The starting design was a 116-residue nanobody directed at a putative restriction endonuclease domain-containing protein from Streptosporangiaceae. All structures and binding outcomes here came from computation, and none was measured.

Target sequence: MTVKKTPVRIERPAAHVIRTVLPGRPPFTVADLLRFPDDGNRYELFEGSLLVSPPPTPVHQLVVMRLVRLLEEAGGPELAPLPRINLHVGTADFLVPDVAVVPGVLAAGAEAAFAPRDVVLAVEVVSPHTRRRDRVMKPSAYADARIPFYWRVEPAEGPAVYVHELDGEGYRLVRRCEAGQVATVTAPFRASFDPAVLARPPA

Starting nanobody: QVQLQESGGGLVQPGGSLRLSCAASGDIFNFIVMGWYRQSPGKQRELVATILSTGNANHVYSVKGRFTISRENAKNAWYLQMNSLKPEDTGVYYCHALPLRSPSSWGQGTQVTVSS

Folding the sequences together gives this model.
């Protein structure tokens, strides 16, 4: 009976196979995270704990792109939906929502990170490795930061869009929008759409 | 339907100041965001400043430090205080708001002319 552990690096002597050593140490700060490599991964901090996500799948990217277009069409020119903004919540709290709606004047600027007070809506598009984060953890963090609206998009539910607004210390579910029907929502602003458009196959 | 009316424009010398007002007619309503825009001669309308329902205000770089958007919480009104005016600030100024539950329309605007 033999148990094999293979945590070690590949023995090939090639520069294309490297181990990345992240700057700093736990509990991490935003200053540490800003020195992390630009390797396509998404790095987030949650009370000093590092969360690492792989590059998004093409399907996830399509959902995000369609959300941005939907929100841009529904919102006024005062607001700009942006994918994957850097949200600086605090010294040891740094999040990257899949989409955030911010004032349009800030979208034209060169800001490297946004403060929660500038975020009207945060949106998370659930993937298999982020279910608990998007359903529980991130909404809690966004509510603590007083972001007034939160949407959770569940691609595996047809898709479905869960629309929330801040109520007291947490979010209240305003509506679950199902694929196959046009839904009209008003949180944060009036938008009419069928969630099915988010997962529509490319033409 | 919310209707918005701009006022307070006029002719002013470079370096001067103006305060624009935007009044909402009709019933009290909730806003998500309110914005001031300007349209210079021969150009497209551009956003100048925004204020969120929370009071958080932001301004484009070209007016930051000179213009201040604000809202009167006890009124259906908001303002654009314009200081250190420059000839390039000349244009028609419009306000627009994104209400929570209803559409709004653009007003007719108020002319600001900065001329020596």
């Amino acid at each position: 009976m033999t148990v094999k552990k293979t945590p070690v690096r590949i023995e090939r002597p090639a520069a294309h196979v490297i181990r990345t050593v992240l700057p700093g140490r736990p509990p991490f700060t935003v200053a540490d995270l800003l020195r992390f490599p630009d390797d396509g991964n998404r790095y987030e901090l949650f009370e000093g704990s590092l969360l690492v996500s792989p590059p998004p799948t093409p399907v996830h990217q399509l959902v995000v792109m369609r959300l941005v277009r939907l929100l841009e069409e529904a919102g006024g020119p005062e607001l700009a939906p942006l994918p994957r903004i850097n949200l600086h919540v605090g010294t040891a709290d740094f999040l990257v929502p899949d989409v955030a709606v911010v004032p349009g004047v800030l979208a034209a600027g060169a800001e490297a990170a946004f403060a929660p007070r500038d975020v009207v809506l945060a949106v998370e598009v659930v993937s298999p490795h982020t279910r608990r984060r998007d359903r529980v953890m991130k909404p809690s963090a966004y509510a603590d930061a007083r972001i007034p609206f939160y949407w959770r998009v569940e691609p595996a539910e047809g898709p479905a869009v869960y629309v929330h607004e801040l109520d007291g210390e947490g979010y209240r579910l305003v509506r679950r929008c199902e694929a196959g029907q046009v839904a009209t929502v008003t949180a944060p602003f009036r938008a009419s759409f069928d969630p099915a458009v988010l997962a529509r196959p490319p033409a | 339907q919310v209707q918005l009316q701009e006022s307070g424009g006029g002719l002013v010398q470079p370096g001067g100041s103006l305060r624009l007002s935007c009044a909402a007619s009709g019933d009290i309503f909730n806003f998500i965001v309110m914005g001031w825009y300007r349209q210079s001669p021969g150009k497209q309308r551009e956003l100048v400043a925004t204020i969120l329902s929370t009071g958080n205000a932001n301004h484009v770089y070209s007016v930051k430090g000179r213009f201040t958007i604000s809202r009167e919480n006890a009124k259906n009104a908001w303002y654009l205080q314009m200081n250190s005016l420059k000839p390039e600030d000349t244009g028609v100024y419009y306000c627009h708001a994104l209400p929570l539950r209803s559409p709004s329309s653009w007003g007719q605007g108020t002319q600001v002319t900065v001329s020596s």

Numbering runs sequentially along each chain, without an antibody scheme. In the model, binder V33, Y37, L47 and H96 gathered around the target's loop residue E78, with Y37 and H96 hydrogen-bonding to it. In CDR2, L52 lay against target P103 and V120, while N56 and N58 bonded to D118 in a short target helix. Binder I32 and L98 covered a hydrophobic patch formed by target F149, P188 and F189. Each candidate was built on, and compared with, the best design so far, called the reference.

## Candidate 1: L98D

Binder L98, in CDR3, rested against target F189. On the matter of L98D, predicted binding suffered greatly. The aspartate left F189 for target G75 and E78 and hydrogen-bonded to the G76 backbone. Losing a hydrophobic contact and bringing a negative charge close to E78 probably outweighed that bond.

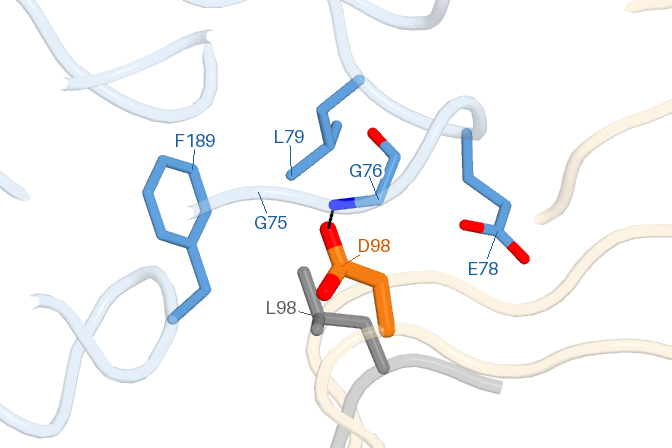
L98D beside target G75, G76, E78, L79 and F189, with the old side chain gray, the new one orange and target residues blue. The close-ups each come from a single predicted structure, whose polar contacts are dashed; the description keeps to bonds found in a majority of the models.

## Candidate 2: V33I+N58S

Binder V33, in CDR1, touched target E78 and L79, while N58 lay against V105 and L106 and bonded to D118. Logged V33I+N58S. Predicted affinity for the target: much worse. Both positions kept their packing partners, but the shorter serine lost the D118 bond. That may have mattered, though the replacements were not separated. A new salt bridge between binder R101 and target E165 did not rescue the candidate.

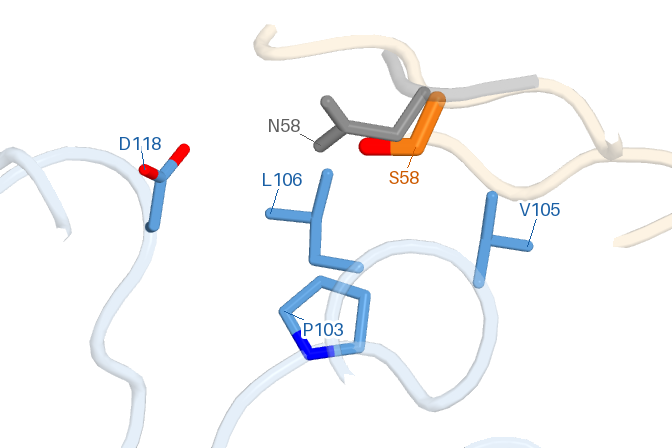
N58S with target P103, V105, L106 and D118.

## Candidate 3: L52M+L100F

Binder L52 contacted target P103 and V120, and L100, in CDR3, only grazed T186, P188 and R190. With L52M+L100F engineered in, the nanobody was predicted to be a far looser partner. F100 reached target F149, but M52 traded V120 for D118, and binder N58 lost its D118 bond. Disturbance of CDR2 was a plausible cause, although either replacement could have contributed.

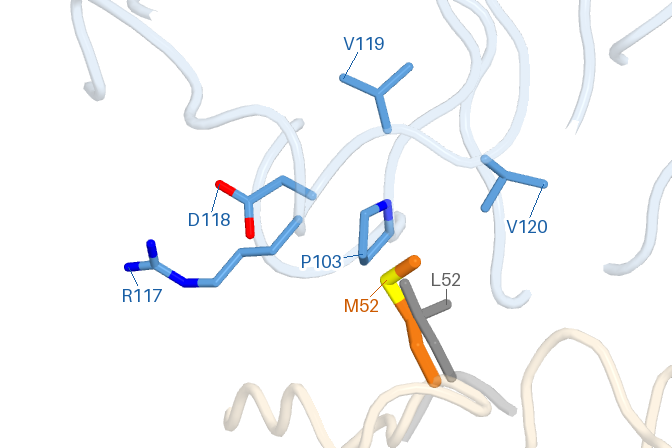
L52M with target P103, R117, D118 and V120.

## Candidate 4: V33L+R101G

Binder V33 sat against target E78 and L79, whereas R101, in CDR3, just brushed R190. As I read the prediction, V33L+R101G was a large loss for binding. The model could not place the nanobody reliably, leaving no contacts to interpret. Leucine might have fitted poorly, or glycine might have loosened CDR3.

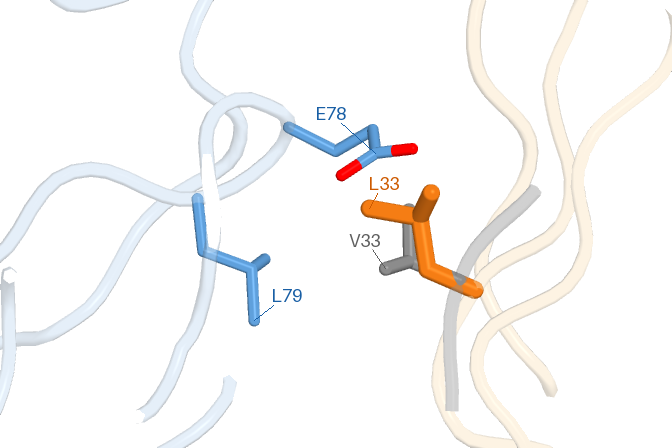
V33L with target E78 and L79.

## Candidate 5: T50G

Binder T50, in CDR2, made only light contact with target E78, P103 and V105. On the matter of T50G, modelled binding suffered. Glycine held no steady contact, although binder I32, L52 and L100 each picked up a partner. The threonine probably filled useful space or steadied its strand.

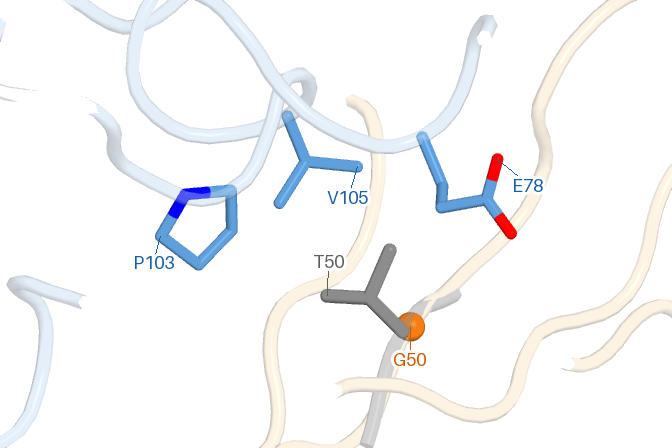
T50G with target E78, P103 and V105.

## Candidate 6: V33M+A97H

Binder V33 touched target E78 and L79, and A97, in CDR3, skimmed E78. Logged V33M+A97H. Expected affinity: sharply worsened. No dependable binding arrangement emerged. Two larger side chains may have crowded the region around E78, but neither could be singled out.

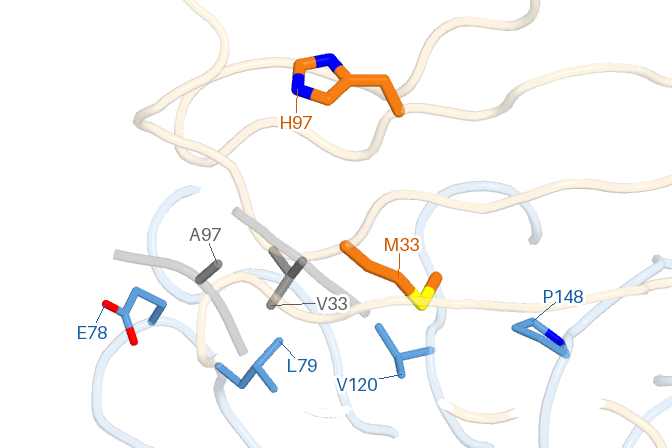
V33M+A97H with target E78, L79, V120 and P148.

## Candidate 7: N56Q+N58I

Both binder asparagines bonded to target D118. N56 also bonded to the R117 backbone, and N58 leaned on V105 and L106. Given N56Q+N58I, the target was predicted to find the nanobody a much looser partner. The modelled placement was too uncertain to read. Glutamine lengthens one amide and isoleucine removes the other, so the pair plausibly broke the polar attachment to this helix.

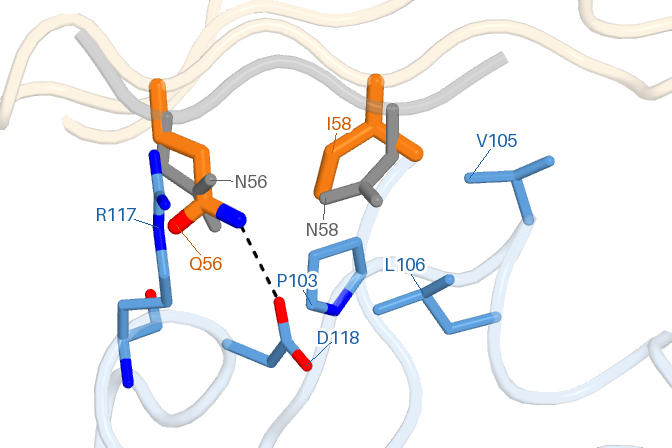
N56Q+N58I with target V105, L106, R117 and D118.

## Candidate 8: V33L+N58Y

Binder V33 met target E78 and L79, and N58 bridged V105, L106 and D118. The way I saw it, V33L+N58Y was a heavy loss for predicted binding. L33 kept the same partners, and Y58 retained a D118 bond while adding P103. However, binder Y37 lost its bond to the E78 side chain, and L47 came away from target G104 and V105. The added bulk, from either position, may have displaced these framework contacts.

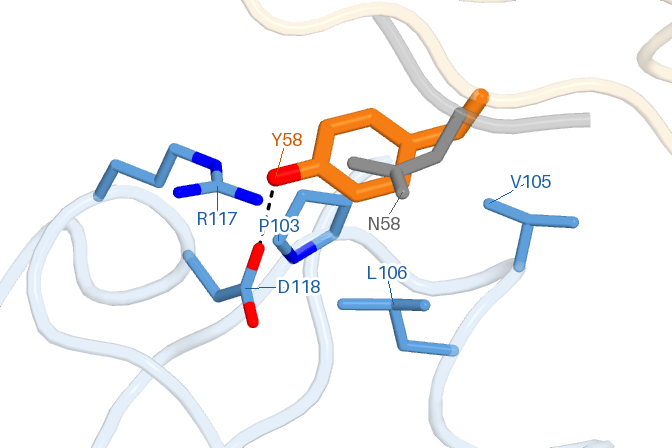
N58Y with target P103, V105, L106 and D118.

## Candidate 9: V33A

This replacement trimmed the binder valine lying against target E78 and L79. On the matter of V33A, computed binding declined. Alanine still touched both residues, but binder N58 lost its D118 bond. A smaller side chain may have let the nanobody settle differently. Since the larger replacements had also lost, albeit in pairs, valine looked well sized for this spot.

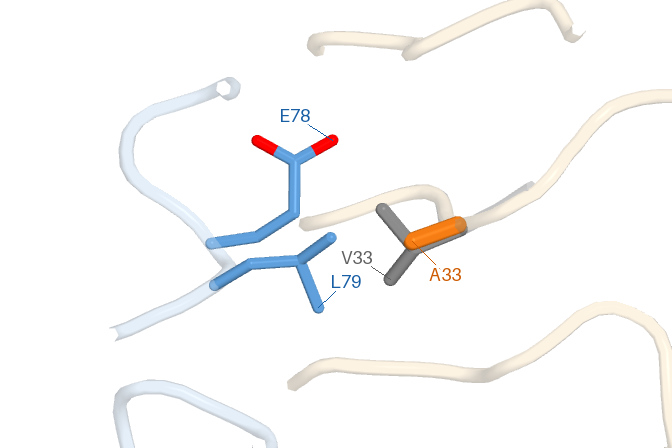
V33A with target E78 and L79.

## Candidate 10: N58M

Binder N58 combined packing against target V105 and L106 with its bond to D118. Logged N58M. Modelled affinity: worsened. Methionine kept the packing and added P103, but could not bond to D118, and binder L47 and V60 lost contact with target G104 and V105, respectively. Taken with the serine and tyrosine results, this suggested that the position needed both a hydrogen-bond donor and a compact fit.

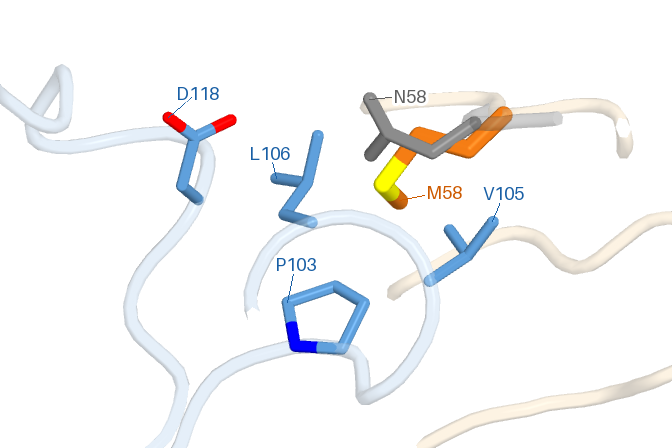
N58M with target P103, V105, L106 and D118.

## Candidate 11: H96Y+R101G

Binder H96, in CDR3, lay against target E78 and hydrogen-bonded to it, while R101 was at the fringe near R190. With H96Y+R101G built in, the expected partnership was far looser. The prediction settled on no trustworthy complex. Tyrosine may have been too long to reproduce the histidine's bond, but the glycine could also have been responsible.

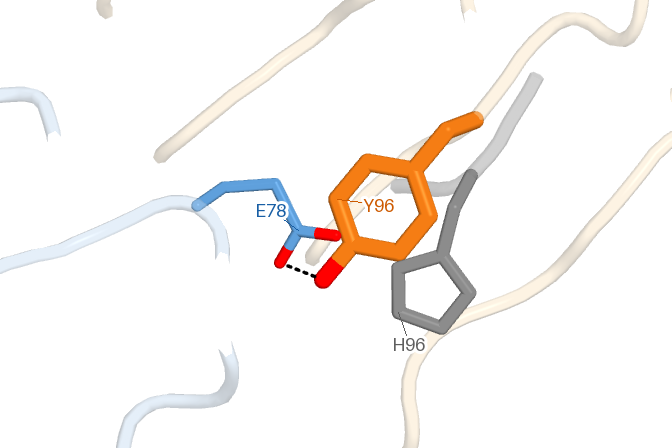
H96Y with target E78.

## Candidate 12: N58S+L100F

Binder N58 contacted target V105, L106 and D118, and L100 lightly touched the loop around P188. To my eye, N58S+L100F was a major loss for predicted binding. F100 reached target F149 and A187. As in the earlier serine candidate, the D118 bond disappeared and binder L47 left target G104. The repetition cast suspicion on N58S without isolating it.

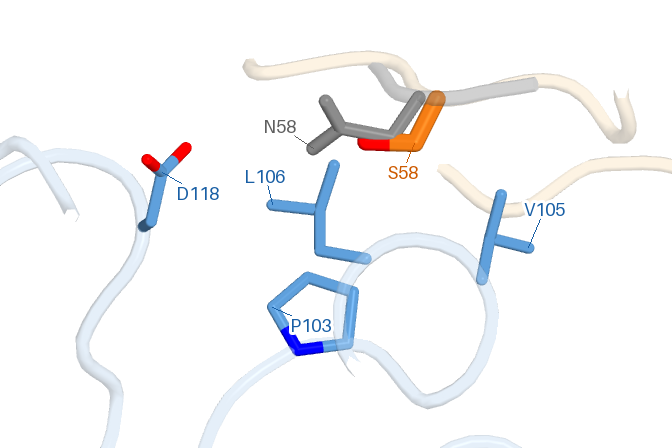
N58S with target P103, V105, L106 and D118.

## Candidate 13: T50N

Binder T50 sat just within reach of target E78, P103 and V105. On the matter of T50N, predicted binding suffered badly. The model gave no reliable docking, so contacts could not explain the result. With glycine also unfavorable, the position seemed to prefer threonine's small, branched shape.

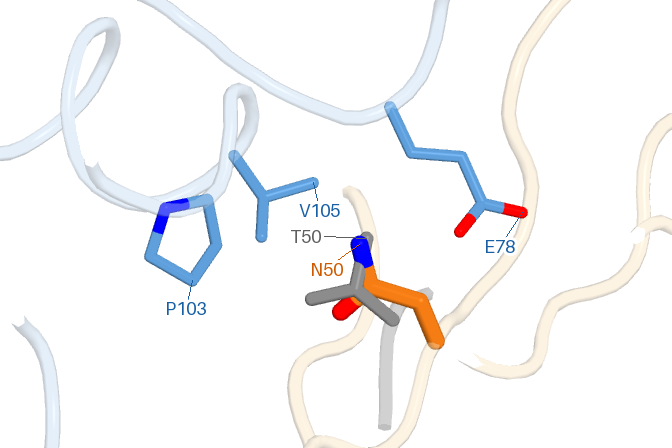
T50N with target E78, P103 and V105.

## Candidate 14: R101Q

Binder R101 had only a glancing contact with target R190. Logged R101Q. Predicted affinity: improved, and this candidate became the reference. Glutamine touched R190 just as lightly, so the contacts offered little explanation. Removing a positive charge near the target's arginine may have eased repulsion. Glycine had removed that charge too, but always alongside another replacement and at the cost of a more flexible backbone.

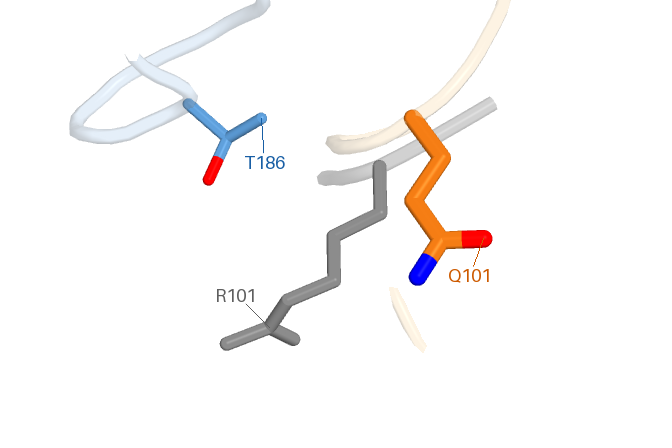
R101Q with target T186.

## Candidate 15: G35A+L52M

In the reference, now carrying R101Q, binder G35 in CDR1 grazed target E78, and L52 rested on P103 and V120. With G35A+L52M added, the target was predicted to find a much looser partner. Both positions kept their contacts, yet binder T50 drew back from E78 and N58 lost its D118 bond. That bond had now vanished in both L52M candidates, hinting at the methionine, though the alanine could also have crowded E78.

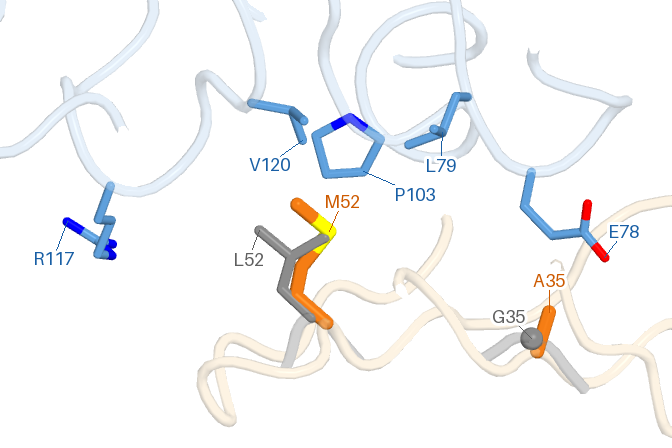
G35A+L52M with target E78, L79, P103 and V120.

## Candidate 16: N56Y

Binder N56 lay against target R117 and bonded to both its backbone and D118. The way I saw it, N56Y was a large loss for computed binding. Tyrosine still touched R117 but made neither bond. The short amide apparently matched the spacing of these polar groups in a way the ring could not.

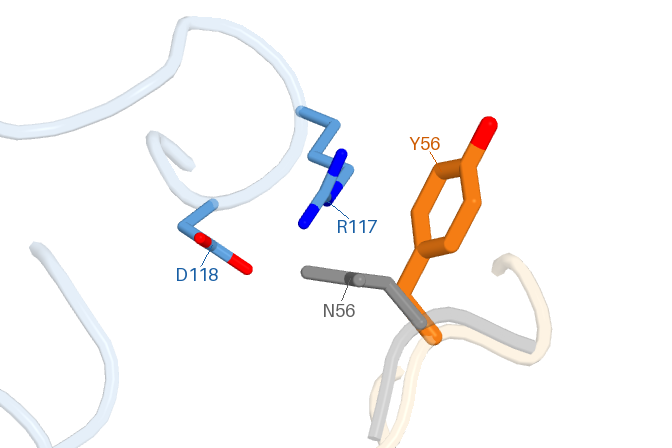
N56Y with target R117 and D118.

## Candidate 17: I32L+L100Y

Binder I32, in CDR1, contacted target F149 and P188, while L100 skimmed T186, P188, F189 and R190. On the matter of I32L+L100Y, predicted binding improved, and both replacements joined R101Q in the reference. L32 lay against target V120, P188 and F189, while Y100 took over F149 and formed a backbone-to-backbone bond with R190. The backbone of binder A97 also gained a bond to target E78.

The pair seemed to cover the hydrophobic patch more fully, though neither could take the credit alone. Phenylalanine at binder position 100 had also reached F149, but in candidates whose CDR2 was altered.

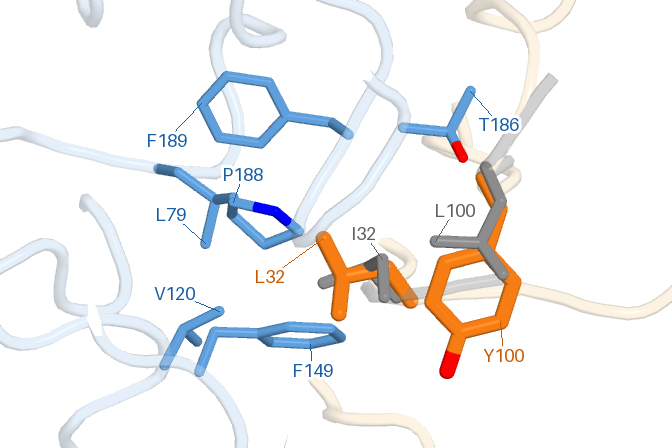
I32L+L100Y with target V120, F149, P188 and F189.

## Candidate 18: L32R+L98A

Binder L32 contacted target V120, P188 and F189, and L98 now spanned G75, G76, L79 and F189. Logged L32R+L98A. Expected affinity: far worse. R32 touched only F149, and A98 merely brushed G75 and E78. Both had left F189, so lost hydrophobic coverage was the likely cause, in unknown shares.

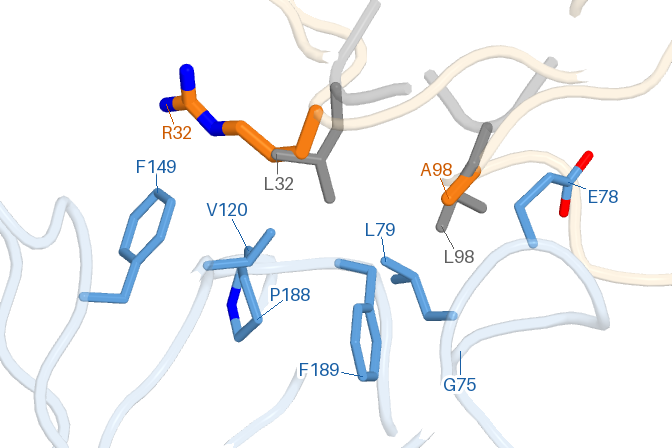
L32R+L98A with target G75, L79, V120, F149, P188 and F189.

## The final design and what the target favors

The best design was candidate 17, carrying I32L+L100Y+R101Q. Its predicted binding was far better than the starting design's, and its interface was modelled with confidence.

Final nanobody: QVQLQESGGGLVQPGGSLRLSCAASGDIFNFLVMGWYRQSPGKQRELVATILSTGNANHVYSVKGRFTISRENAKNAWYLQMNSLKPEDTGVYYCHALPYQSPSSWGQGTQVTVSS

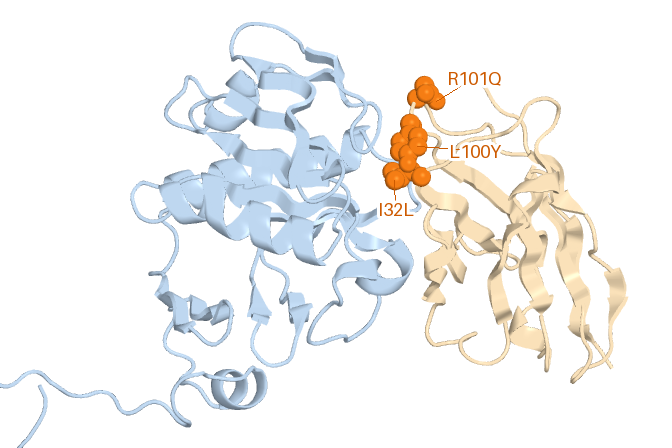
The final complex, with the target pale blue, the binder pale orange and the side chains changed from the start as orange spheres.

The predictions favored a close fit around target E78, with hydrogen bonds from binder Y37, H96 and the A97 backbone, and small branched side chains at V33 and T50. At target R117 and D118, they favored the short amides of binder N56 and N58. Binder L47, L52 and V60 supplied hydrophobic packing over target P103 to V105 and V120. The patch at target F149, P188 and F189 was best served by leucines at binder 32 and 98 together with tyrosine at 100, and neutral glutamine was preferred to arginine at 101.

The predictions argued against negative charge near target E78, added bulk around it, trimming binder V33 or T50, and charged or undersized residues facing target F189. They also disfavored trading the CDR2 hydrogen bonds for extra packing. The computed gains came from refining the hydrophobic patch and the nearby edge of CDR3 while preserving the polar bonds to E78 and D118.